# Editing a minibinder against an Aquimarina DUF2059 protein

Target, a DUF2059 domain-containing protein from Aquimarina (possibly a single domain of it): MKNRFIGLVLFFIISLQSIAQQPTLTESVTQYLNINGTTEQYEHAVSSLLVMLKQQYASKNVPDTVWDELSQHKPTAINQIKAMLVSAYRSHFDQVEINDMIDFYKTPTGQQMIKDQTKLTQEDRDKMSFFYNSPTGKKILDESDALNKSVSEISENWSRGLYKSMTALLAEKGYVL

Starting binder, 67 residues: EEEEEEEDDDESRFRKVRKFFAVVVLYILYRQIKDQLLILEARGGADPEKVKKAIKIFRLLFSFLQD

This is the structural model for those sequences.
Amino acid sequence: MKNRFIGLVLFFIISLQSIAQQPTLTESVTQYLNINGTTEQYEHAVSSLLVMLKQQYASKNVPDTVWDELSQHKPTAINQIKAMLVSAYRSHFDQVEINDMIDFYKTPTGQQMIKDQTKLTQEDRDKMSFFYNSPTGKKILDESDALNKSVSEISENWSRGLYKSMTALLAEKGYVL
Amino acid sequence: EEEEEEEDDDESRFRKVRKFFAVVVLYILYRQIKDQLLILEARGGADPEKVKKAIKIFRLLFSFLQD
Repeated sequence: MKNRFIGLVLFFIISLQSIAQQPTLTESVTQYLNINGTTEQYEHAVSSLLVMLKQQYASKNVPDTVWDELSQHKPTAINQIKAMLVSAYRSHFDQVEINDMIDFYKTPTGQQMIKDQTKLTQEDRDKMSFFYNSPTGKKILDESDALNKSVSEISENWSRGLYKSMTALLAEKGYVL
Repeated sequence: EEEEEEEDDDESRFRKVRKFFAVVVLYILYRQIKDQLLILEARGGADPEKVKKAIKIFRLLFSFLQD
């Protein structure tokens, strides 16, 4: 009896350690945002914002070294939006669903959708059909309106904050519109 | 005189901020529309040729705003 009780306790402890070694939902969503093209999309958005800000300040003779310095804030801005998006995704998807989404986007088909959807082959379309008709695929569609609204609101707030922080940095250096 | 200059500057700043914000919104909106159209196609709810055309139109609109 004692040996079997000890075996059950050890099995339970080992099972808990296996659960603790799995990536958290936050870590998994972060990985998903990196592989589904979202991180790159916001990197392009920050670069576009900096180009437009440079145009807005054209008459102020801001040195290129100042623009290079502002560009060094890009990683911080990207980490901020990713953390906000992780919170939104966690409210819509569980670990199994995020794992399924990661597995799909890691495939050549998933990457081709991001890179250039005009080059999707019939084999690609068949793999997309299989994924998006799965339970996880149905969940993505069912949640898409609410998630898209949240992403849009998050992105709007983030871009306003980014504009304010960039113009504040310029003002600290003596450049105001 | 000073108030007039501030009002003109404020209107110019609002326009620049609005254009700045529109670029971010268009990046996000383009991706959302593309993803929704591809999902609808994948589930059999849309003609692949119409989806391809729609995505191309939205991509061109986004590119125009970058210029």

The site is mostly helical. The binder's first helix runs from target Leu49, Met52 and Tyr163, past Gln41 and Tyr42, to Met128 and Tyr132, while its second helix meets a target loop at Gln117. All structures and binding effects here are computed, not measured, and may be mistaken.

Each step edits the current lead, the best binder so far, and is compared with it.

## Step 1: I28R, Y30F and L38F

Are these edits expected to increase affinity for the target?

Result: No; a large decrease is expected, and the model cannot place the binder reliably. Ile28 had rested against target Tyr42 and Leu38 against target Met113 and Gln117, while Tyr30 had no lasting contact. A long, charged arginine may fit poorly beside Tyr42, though any of the edits could be responsible. The starting design remains the lead.

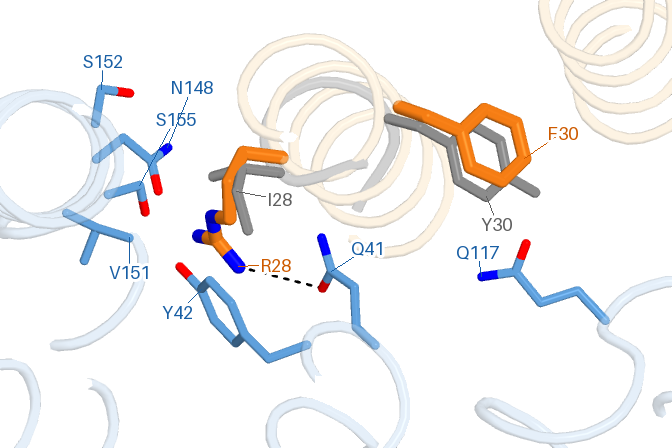
I28R and Y30F near target Gln41, Tyr42 and Gln117, with old side chains gray, new ones orange and target residues blue. Dashes in these pictures mark polar contacts in a single prediction; the text counts only contacts that most of the models share.

## Step 2: K16N and I28V

Would this pair help or hurt the interaction?

Result: Help, the prediction says, and both edits are kept. Asn16 lies against target Gln56 as lysine did, adding a backbone hydrogen bond. Val28 still meets target Tyr42, and binder Val24 gains contact with target Ser155 and Trp158. The smaller side chains may let the first helix settle closer.

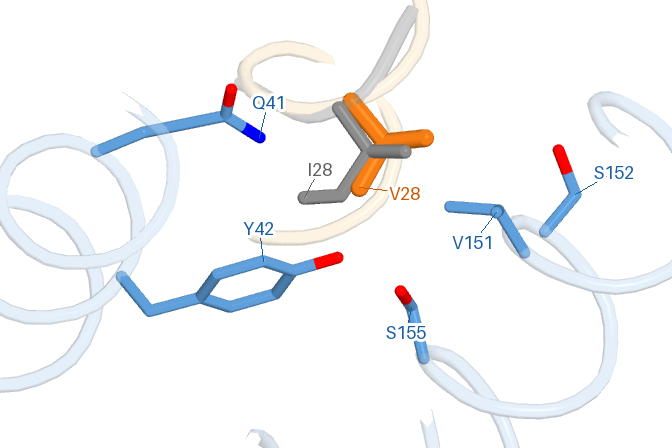
I28V among target Gln41, Tyr42, Val151, Ser152 and Ser155.

## Step 3: V17L, R31Y and R43W

With budget only for variants predicted to improve binding, does this one qualify?

Result: It doesn't; modelled binding falls sharply, so the lead stands. Leu17 preserves the contact with target Tyr163, and Trp43 those with target Tyr132 and Leu141. Tyr31 stays against target Gln41 but lacks arginine's hydrogen bond to the backbone of target Asn36, a plausible source of the decline.

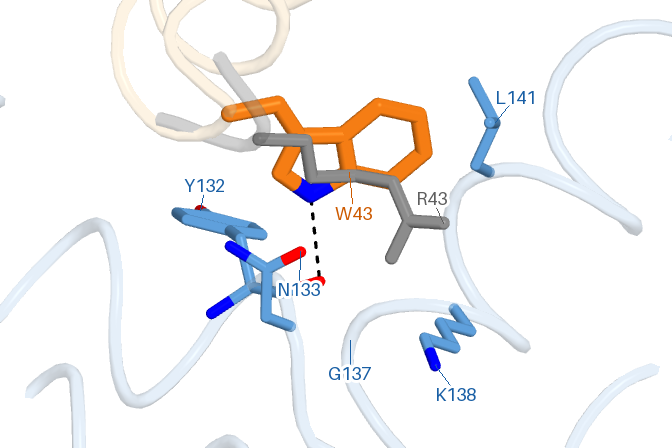
R43W beside target Tyr132, Asn133, Lys138 and Leu141.

## Step 4: V24T, E41K and A42M

Is affinity expected to rise with these edits?

Result: No; a steep drop is expected, with no dependable binding pose, and the edits are discarded. Val24 had nestled against target Ser155, Trp158 and Ser159, and Ala42 against target Met128 and Tyr132. Threonine adds polarity and methionine adds bulk. Lysine also puts a positive charge where Glu41 formed a salt bridge with target Arg125. Each could do harm.

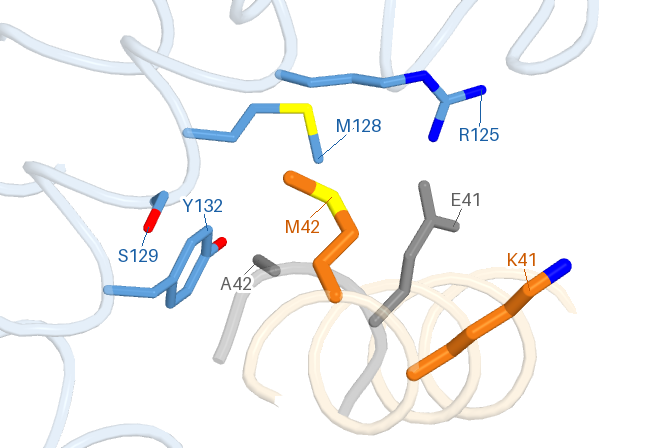
A42M and E41K by target Arg125, Met128, Ser129 and Tyr132.

## Step 5: Y27V, V28I and I55V

Would these edits help or hurt?

Result: Hurt, and badly, in the prediction; no convincing complex forms and the lead stands. Tyr27 had covered target Gln41, His44 and Ala45 and hydrogen-bonded to target Ser48, a span valine cannot match. Ile55 had touched target Gln117. Isoleucine at 28 already sat against target Tyr42 in the starting design, so it seems an unlikely sole cause.

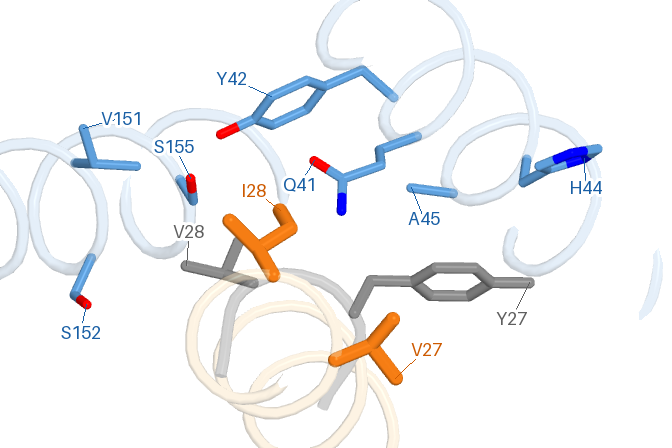
V28I and Y27V facing target Gln41, Tyr42, His44 and Ala45.

## Step 6: V17R and R43Q

Does this pair earn a place in a budget reserved for predicted gains?

Result: It doesn't; computed binding is flat, and neither edit is kept here. Arg17 takes over valine's contact with target Tyr163. Gln43 retains the packing and backbone hydrogen bond at target Tyr132 but lets go of target Leu141, which binder Ile39 picks up, perhaps compensating.

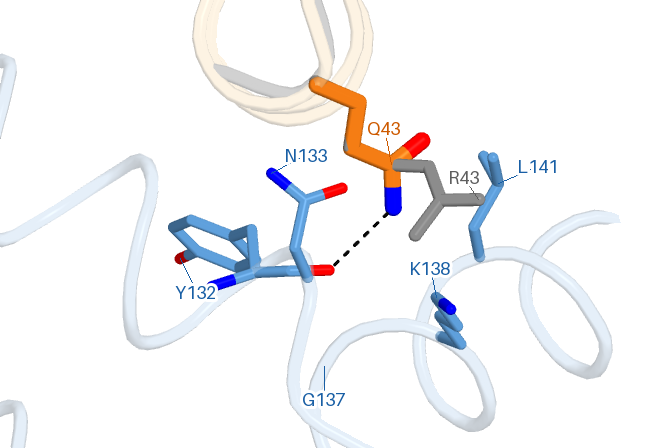
R43Q near target Tyr132, Asn133 and Leu141.

## Step 7: V23D, Y27E and R59L

Are these edits expected to increase affinity?

Result: No; essentially no change is expected, so the lead stays. Asp23 gives up valine's contact with target Met52, and Leu59 loses arginine's faint touch on target Gln117. Of tyrosine's partners, Glu27 holds only target Gln41. Binder Asn16 shifts from target Gln56 to Met52, and Phe21 reaches target Tyr163. Such rearrangement may offset the losses; evidently the model can manage without a ring at 27.

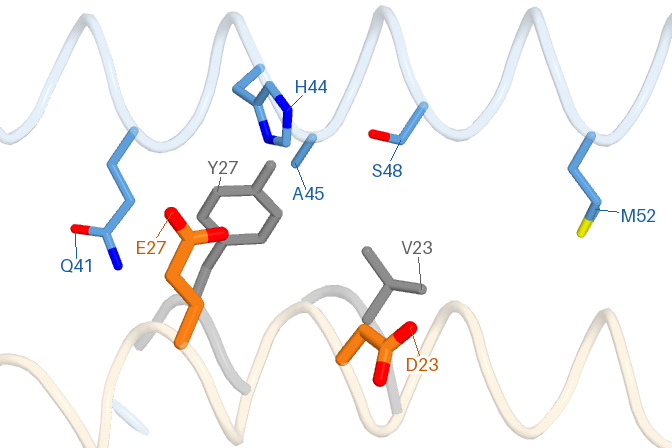
Y27E and V23D opposite target Gln41, His44, Ser48 and Met52.

## Step 8: R31H and R43K

Would this pair help or hurt?

Result: Hurt, by a wide predicted margin, and both edits are dropped. The shorter His31 touches target Gln41 but misses the backbone of target Asn36, as tyrosine did. Lys43 stays on target Leu141 but trades Tyr132 for a hydrogen bond to Asn133. Retaining a positive charge at 43 is not enough to sustain this variant.

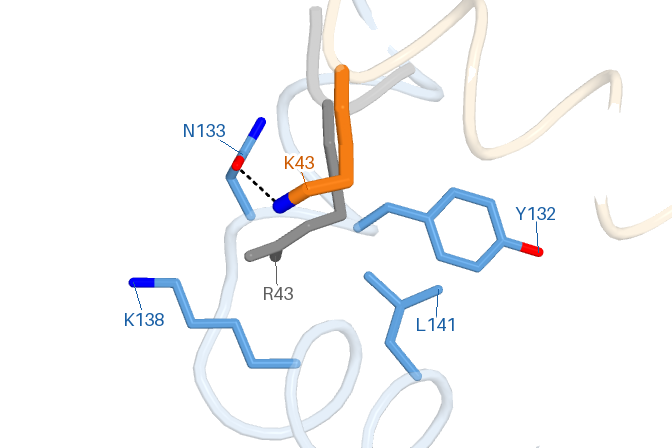
R43K among target Tyr132, Asn133, Lys138 and Leu141.

## Step 9: N16D and E41K

If only predicted improvements are funded, does this variant qualify?

Result: It doesn't; modelled binding drops steeply and the pose becomes uncertain, leaving the lead unchanged. Aspartate brings a negative charge where Asn16 met target Gln56. Lys41 again replaces the salt-bridge partner of target Arg125. Its recurrence makes charge repulsion a reasonable suspicion, though E41K is never tested alone.

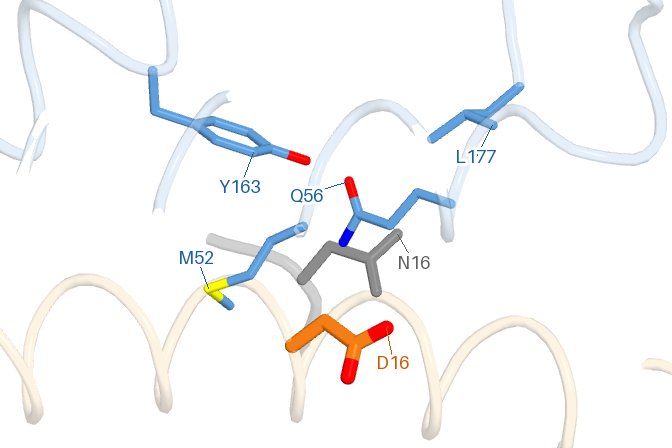
N16D near target Met52, Gln56, Tyr163 and Leu177.

## Step 10: V24A, Q36V and E41F

Should we expect higher affinity from these edits?

Result: No; a large decrease is expected, without a trustworthy pose, and none is kept. Alanine offers less surface than Val24 presented to target Ser155, Trp158 and Ser159. Gln36 had only grazed target Ser144 and Asn148. Phe41 cannot form a salt bridge with target Arg125, so losing the acid may matter even without repulsion.

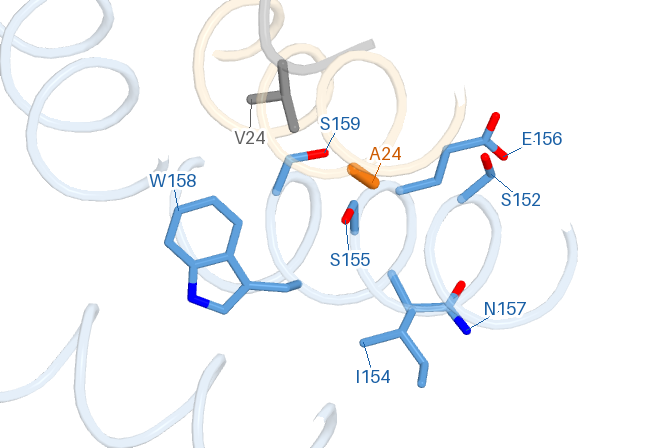
V24A laid onto the earlier design's pose, near target Ser155, Trp158 and Ser159.

## Step 11: V17R, V25L and D67Q

Would these edits help or hurt?

Result: Help, according to the model, and this becomes the current lead. Arg17 meets target Tyr163 as valine did, the longer Leu25 just reaches target Ser152, and position 67, in a loop, stays clear of the target. These small contact changes do not explain the gain, and V17R also appeared in the neutral step 6.

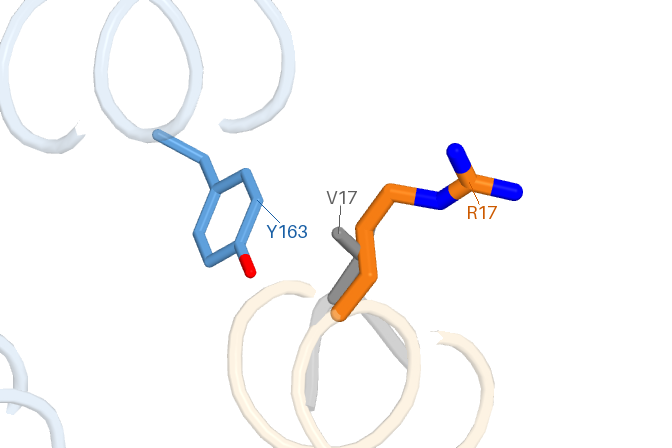
V17R against target Tyr163.

## Step 12: D9S, F21V and K34T

Does this variant make the cut when the budget covers only predicted gains?

Result: It qualifies; predicted binding goes up, and all three edits carry forward. Val21 keeps phenylalanine's contacts with target Ser159 and Arg160 and adds Glu156, which binder Leu25 now meets too. Ser9 newly brushes target Leu177. Thr34 gives up lysine's hydrogen bond to the backbone of target Met113 and only skims Gln117. Removing the bulky ring may allow a closer fit that outweighs this loss.

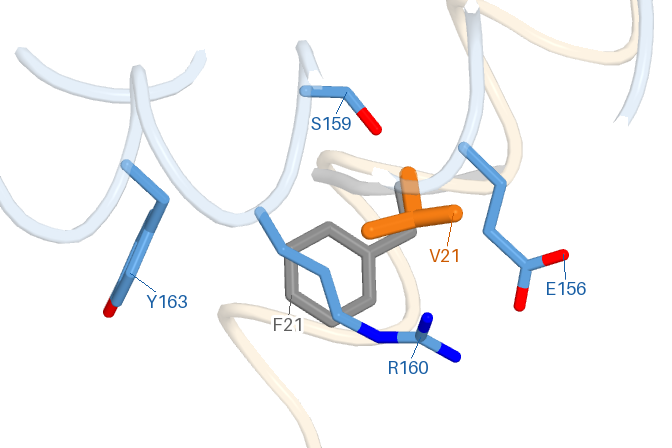
F21V beside target Glu156, Ser159, Arg160 and Tyr163.

## Step 13: Q36L and G44N

Is this pair expected to increase affinity?

Result: No; a decrease is expected, and the lead stands. Like glutamine, Leu36 only skims target Ser144 and Asn148, while exchanging Asp145 for Leu141. Loop position 44 has no stable contact either way. Farther off, binder Phe20 loses target Leu53 and Val23 loses target Leu49, though other contacts form. Replacing a flexible glycine might shift the helix, but the cause is unclear.

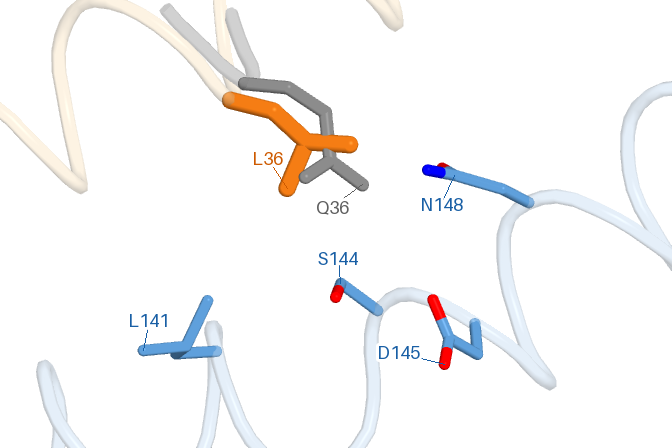
Q36L near target Leu141, Ser144, Asp145 and Asn148.

## Step 14: Y27I, R31L and I55H

Would these edits help or hurt?

Result: Hurt, in the prediction, so they are set aside. Ile27 retains only target Ala45, losing hydrogen bonds to target Gln41 and Ser48. Leu31 touches Gln41, but its side chain cannot hydrogen-bond to target Asn36. His55 still meets target Gln117. Stripping polar groups from this stretch probably contributes.

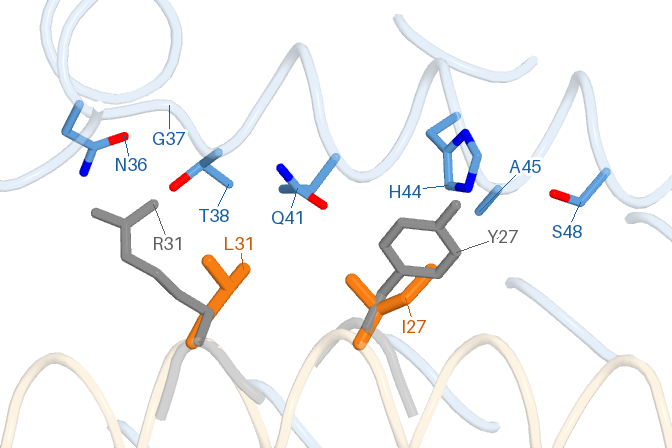
Y27I and R31L facing target Asn36, Gln41, Ala45 and Ser48.

## Step 15: R43Q and K53E

Is this pair worth a budget limited to predicted improvements?

Result: It isn't; modelled binding is flat, and the lead stays. Gln43 reproduces arginine's contacts with target Tyr132 and Leu141, including the backbone hydrogen bond. Position 53, on the second helix, has no regular target partner with either charge. As in step 6, a positive charge at 43 appears dispensable.

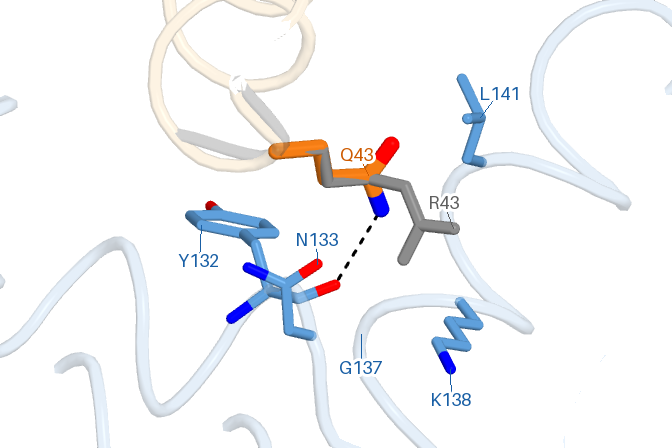
R43Q beside target Tyr132, Asn133 and Leu141.

## The best design overall

The lead from step 12 carries D9S, K16N, V17R, F21V, V25L, I28V, K34T and D67Q. It is predicted to bind far better than the starting design, with a confidently modelled interface.

Final binder: EEEEEEEDSDESRFRNRRKFVAVVLLYVLYRQITDQLLILEARGGADPEKVKKAIKIFRLLFSFLQQ

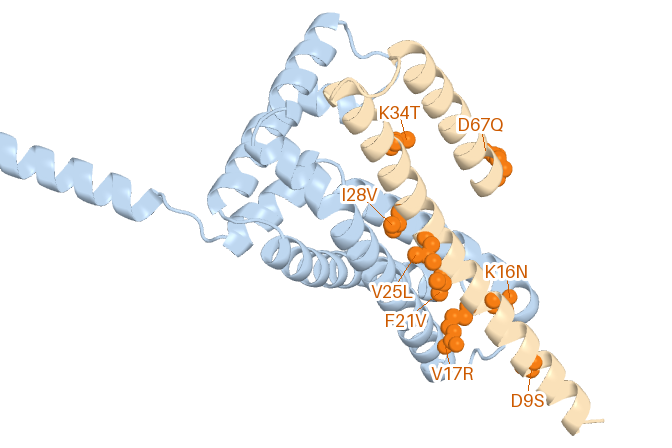
The final complex, with the target pale blue, the binder pale orange and side chains that differ from the start as orange spheres.

## What this target wants from a binder

The predictions favor a first helix with a nonpolar face. Binder Phe20 lies against target Leu49, Met52, Leu53, Leu162 and Tyr163. Compact valines at 21, 24 and 28 meet the target around Ser159, Trp158 and Tyr42, respectively, and the small Ala42 sits against target Met128 and Tyr132.

They also favor particular polar partners: binder Arg31 for the backbone of target Asn36, Glu41 for target Arg125, and Asn16 for target Gln56. At 43, arginine or glutamine serves target Tyr132. At 27, tyrosine gives broad coverage, although glutamate is tolerated in one combination. The second helix adds contacts with target Asp116, Gln117 and Thr118.

The predictions argue against replacing Arg31 or Glu41, shrinking Val24 or making it polar, and putting arginine at 28 or valine or isoleucine at 27. Every step combines edits, so these preferences are inferences about individual positions.